The target is the serine/threonine protein phosphatase PrpC from Sphaerotilaceae.

Target sequence: MAAPTLSTGSPGLSIRRAHLLQAIEADQPCGDAVGCWLADESHGADGLLAVIDGLGHGPEAAQAAQVALQTLGAAPERPLSELFARLDRALFATRGAAIGLLRIDGQRLLHAGVGNTRLLHWRAQGLVRLVSQNGIVGGGLPSPVVETEHPLQAGDWLLLFTDGLDERVRLPLRLPEWQRDPATLCQHLMQHARAGRDDAGVMVVQIGALA

Starting minibinder: DDISIELTDRKPRPGVIRYSATVTDARGEKATKSVDLTAEEIAERESVTLEVKLPSGRVQPVIVPLLR

All structures and binding effects described here are predicted by computation, not measured.

## Round 1: Asp9Leu and Arg58Lys

The binder's Asp9, in its first strand, packs against the target's Ala26 and shares a backbone hydrogen bond with Asp27. Binder Arg58 makes no lasting contact. The variant is a better predicted binder, and both changes stay.

Leu9 keeps those contacts and adds the target's Ile24 and Glu25, while binder Leu7 gains a backbone bond to Ala23 and Pro65 reaches Gln191. Leucine probably suits this acidic loop by offering nonpolar surface without negative charge, though Lys58, still out of contact, may contribute.

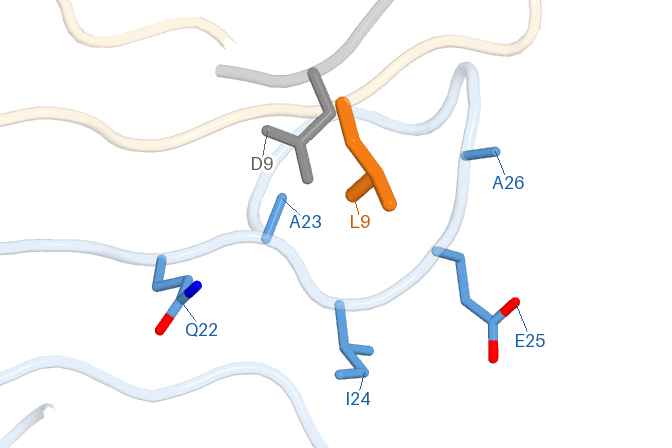
Asp9Leu beside target residues Gln22 to Ala26, with the old side chain gray, the new one orange and the target blue. The close-ups each come from a single predicted structure, whose polar contacts are dashed; some don't hold up in repeat predictions, and the text doesn't count them.

## Round 2: Arg10Trp

Binder Arg10 lies against the target's Asp27 in a salt bridge. With tryptophan here, the design comes out far behind in the prediction. No reliable complex emerges, perhaps because a bulky, neutral ring cannot replace the charge pairing.

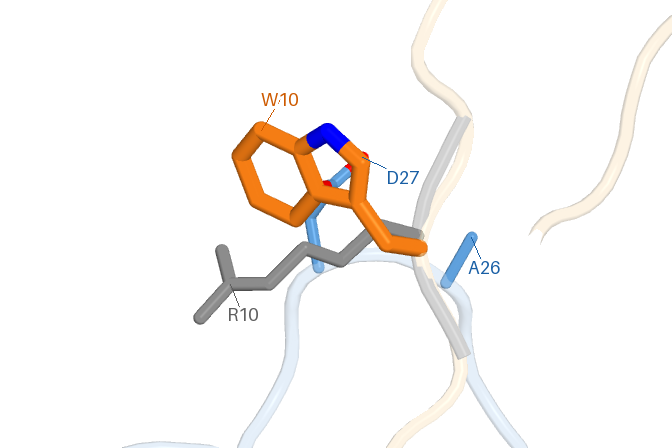
Arg10Trp, laid onto the earlier pose, near the target's Ala26 and Asp27.

## Round 3: Leu9Phe, Arg10Tyr and Pro65Ile

Leu9 covers the target's Ile24 to Ala26, Arg10 pairs with Asp27, and Pro65, in the binder's fifth strand, rests on Gln22, Met190 and Gln191. This combination is a much poorer predicted binder. Its placement is uncertain; another aromatic at position 10 is suspect, but any of the three could be responsible.

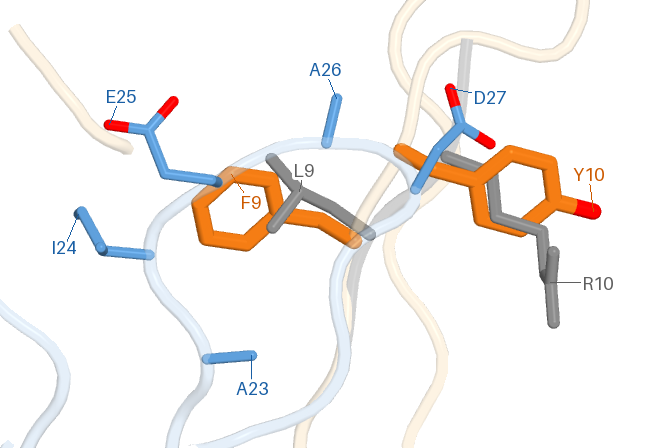
Leu9Phe and Arg10Tyr, overlaid on the earlier pose, with target residues Ala23 to Asp27.

## Round 4: Leu7Phe and Arg10Phe

Leu7 packs against the target's Leu20 and Gln22, with backbone bonds to Leu21 and Ala23; Arg10 still pairs with Asp27. The prediction puts the variant far behind, without a dependable binding position. All three variants with an aromatic at position 10 fare badly, so Phe7 cannot be judged separately.

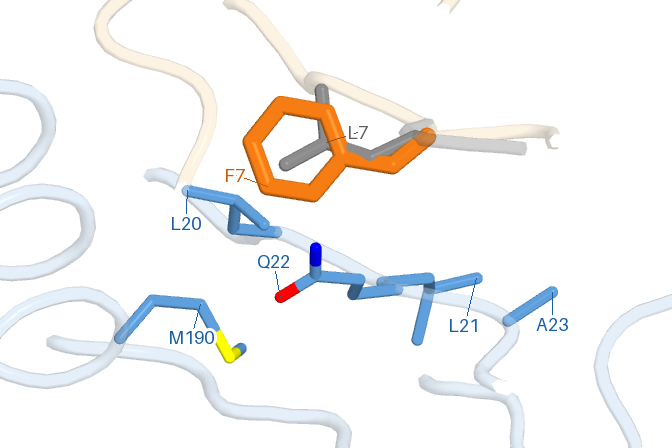
Leu7Phe, placed on the earlier pose, among the target's Leu20 to Ala23 and Met190.

## Round 5: Pro65Gln

Besides its packing, Pro65 hydrogen-bonds through its backbone to the target's Gln22. Glutamine makes a far poorer predicted binder, with no trustworthy docking. Proline's compact ring likely both fits the surface and restrains the backbone, a combination neither glutamine nor isoleucine offers.

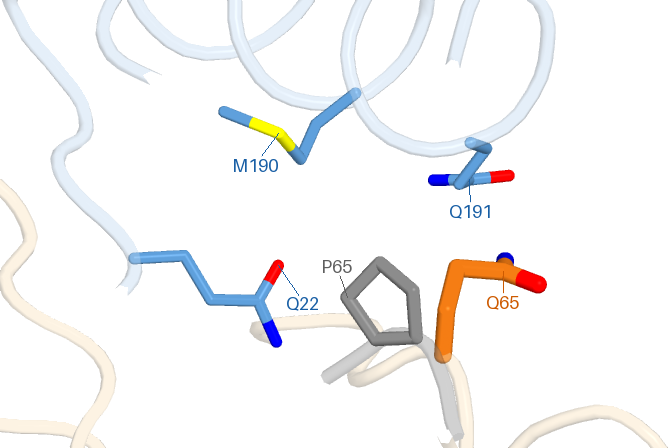
Pro65Gln with the target's Gln22, Met190 and Gln191.

## Round 6: Ser4Pro, Ile5Leu and Leu9Val

Ser4 touches the target's His19, and Leu9 covers Ile24 to Ala26. Ile5 packs on Leu20 and Gln187, with backbone bonds to His19 and Leu21. Together the changes come out far behind in the prediction, and the binder finds no convincing position. Proline lacks a backbone NH and may disrupt the strand, although its effect is not isolated.

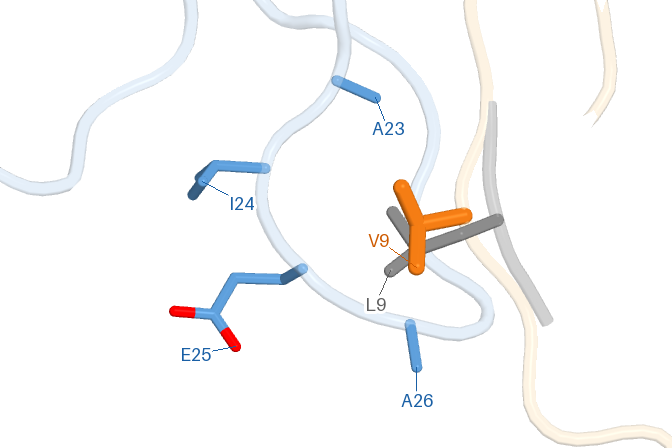
Leu9Val, superimposed on the earlier pose, beside target residues Ala23 to Ala26.

## Round 7: Ser47Lys

Ser47, in the binder's fourth strand, only grazes the target's Gln191. The lysine variant is a much poorer predicted binder, and its pose is unresolved. So faint a contact hardly explains this; lysine's length or charge may be unwelcome.

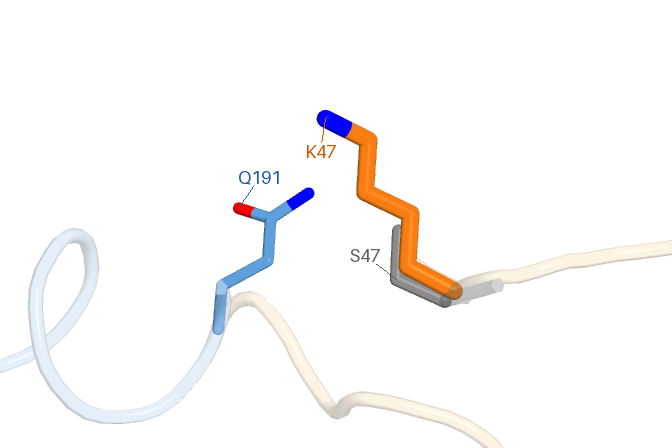
Ser47Lys, laid onto the earlier pose, near the target's Gln191.

## Round 8: Ser20Thr, Glu29Gln and Lys53Thr

These binder residues, in the second, third and fourth strands, have no persistent target contacts. The variant comes out ahead in the prediction, and all three changes carry forward.

The replacements also stay off the interface, and Pro65 loses its packing on the target's Gln191, so contacts do not explain the gain. Threonine favors strands and might steady the fold.

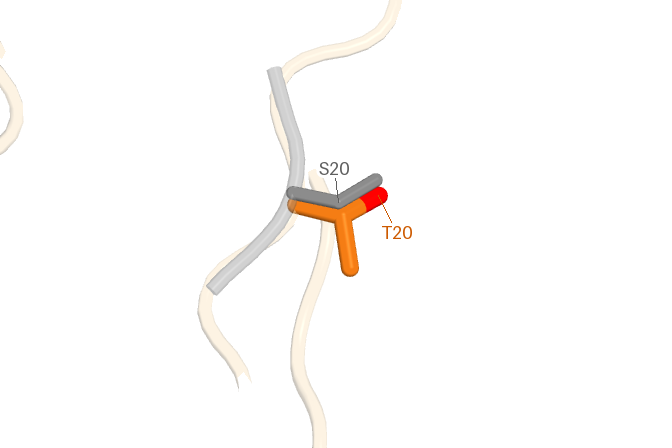
Ser20Thr, with no target residue close enough to draw.

## Round 9: Asp2Glu and Arg10Glu

Binder Asp2 forms a salt bridge with the target's Arg17 and hydrogen-bonds to its backbone. In the best design so far, Arg10 just brushes Ala26 and Asp27. The pair gives a poorer predicted binder.

Glu2 keeps the salt bridge but loses the hydrogen bond and approaches the target's Glu41, while Glu10 sits near Asp27. Repulsion at either site could account for the setback.

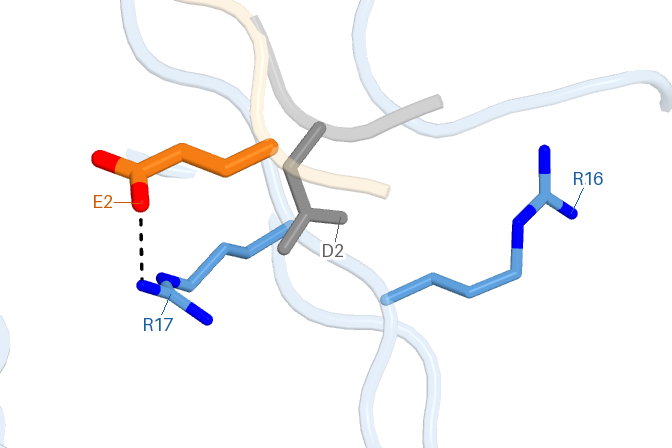
Asp2Glu beside the target's Arg16 and Arg17.

## Round 10: Ser4Thr and Ile5Asp

Ser4 lies against the target's His19, while Ile5 meets Leu20 and Gln187 and anchors the strand pairing. In the prediction, this variant falls far behind, with no credible pose. Putting a charge against nonpolar Leu20 is the likelier cause, though Thr4 is not tested alone.

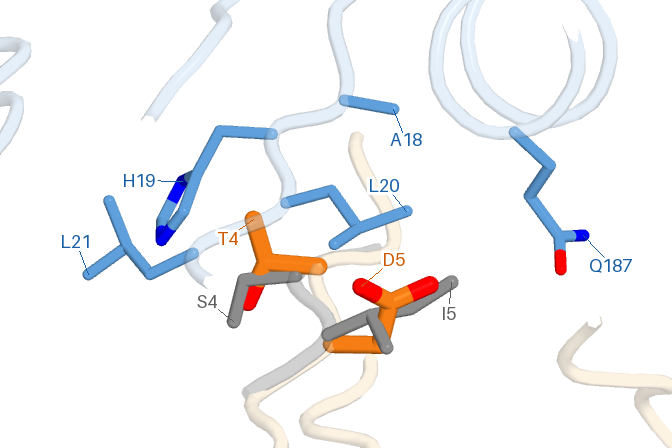
Ile5Asp and Ser4Thr, overlaid on the earlier pose, with the target's Ala18 to Leu21 and Gln187.

## Round 11: Asp1Glu

The binder's Asp1 skims the target's Arg16 and Arg17. Glutamate comes out about level in the prediction and is not kept. It makes no stable contact, suggesting that this tip contributes little.

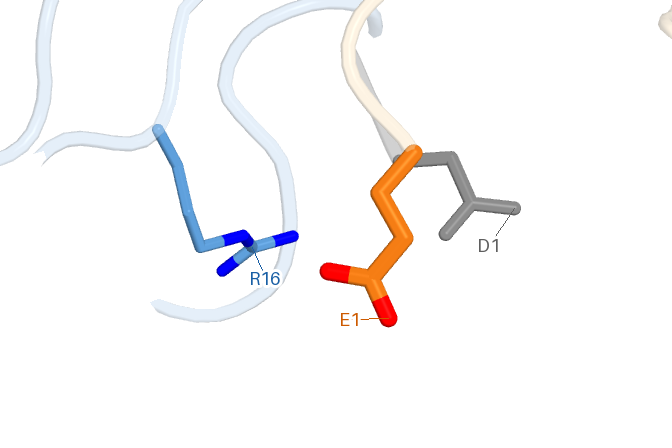
Asp1Glu near the target's Arg16.

## Round 12: Ser47Asn

Ser47 again starts in marginal contact with the target's Gln191. Predicted binding is essentially unchanged, so serine stays. Asn47 touches Gln191 just as lightly; the position seems to tolerate small, neutral polar residues better than lysine.

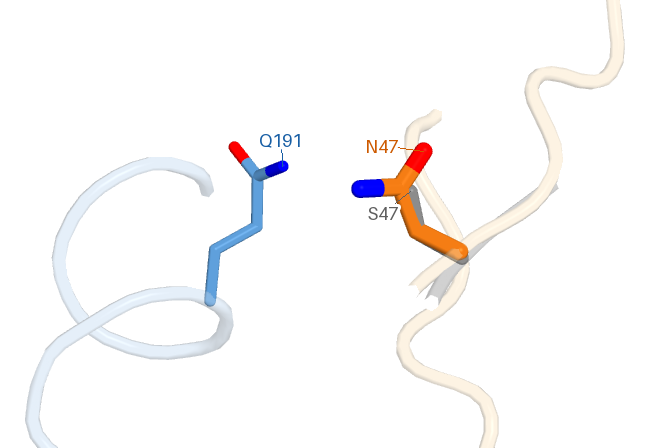
Ser47Asn next to the target's Gln191.

## Round 13: Ile17Thr

Ile17, in the binder's second strand, has no sustained target contact. Threonine yields a better predicted binder and is retained. Thr17 makes no such contact either, leaving the gain unexplained by the interface.

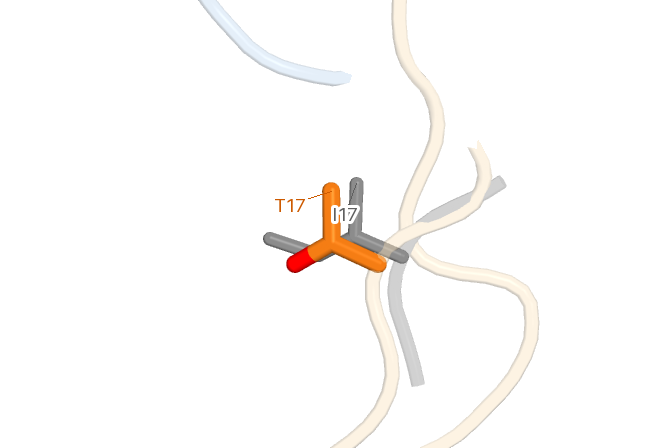
Ile17Thr, with no target residue near enough to show.

## Round 14: Leu67Phe

Leu67, in the binder's tail, packs against the target's Ile24 and Arg194. The variant comes out roughly even in the prediction, and leucine remains. Phe67 keeps both contacts and adds Arg197, so the larger ring apparently fits without bringing a benefit.

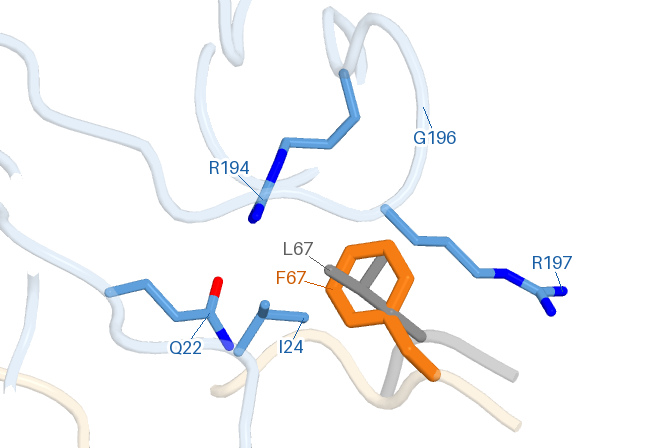
Leu67Phe among the target's Gln22, Ile24, Arg194, Gly196 and Arg197.

## Round 15: Ile3Met, Leu7Ala and Lys11Arg

Ile3 packs on the target's Ala183 and bonds to the backbone of His19. Leu7 covers Leu20 and Gln22, and Lys11 contacts Ala26 and Asp27. The result is a far poorer predicted binder.

Met3 and Arg11 preserve their contacts, and Met3 adds a backbone bond to Arg17. Ala7 keeps its backbone bonds but no longer reaches Leu20. That lost packing is the most plausible cause, though three changes come together.

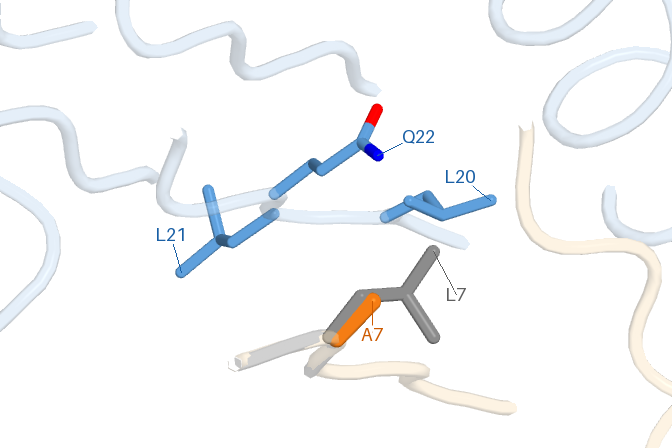
Leu7Ala beside the target's Leu20, Leu21 and Gln22.

## What the target wants

The best design comes from round 13 and is a far better predicted binder than the start, with a confidently modelled interface. It carries Asp9Leu, Ile17Thr, Ser20Thr, Glu29Gln, Lys53Thr and Arg58Lys.

Final sequence: DDISIELTLRKPRPGVTRYTATVTDARGQKATKSVDLTAEEIAERESVTLEVTLPSGKVQPVIVPLLR

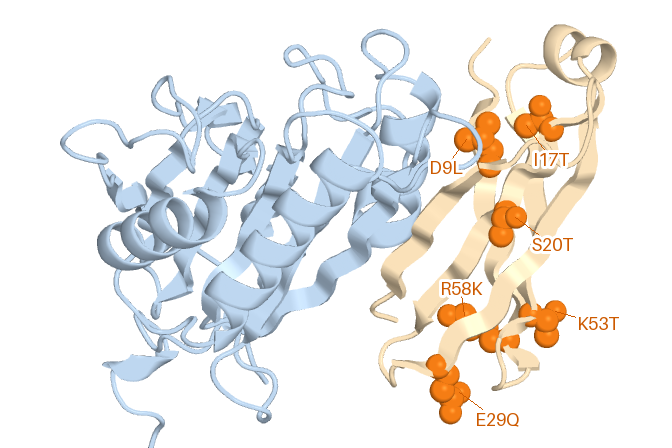
The final complex, with the target pale blue, the binder pale orange and changed side chains as orange spheres.

The predictions favor a binder strand that pairs backbone to backbone with the target from His19 to Asp27. Along it, they favor aliphatic side chains: Ile3 on the target's Ala183, Ile5 and Leu7 on Leu20, and Leu9 on Ile24 to Ala26. Complementary charges flank this run, with binder Asp2 facing Arg17 and Arg10 facing Asp27.

A second patch uses the backbones of binder Pro61 and Ile63 to bond to the target's Gln187. There the predictions favor proline at 65, against Met190, and accept leucine or phenylalanine at 67. They also reward some polar substitutions away from the interface, notably Thr17.

They disfavor aromatics at binder position 10, lysine at 47 and glutamine at 65. On evidence from combined changes only, they also caution against proline at 4, aspartate at 5, alanine at 7 and glutamate at 2 or 10.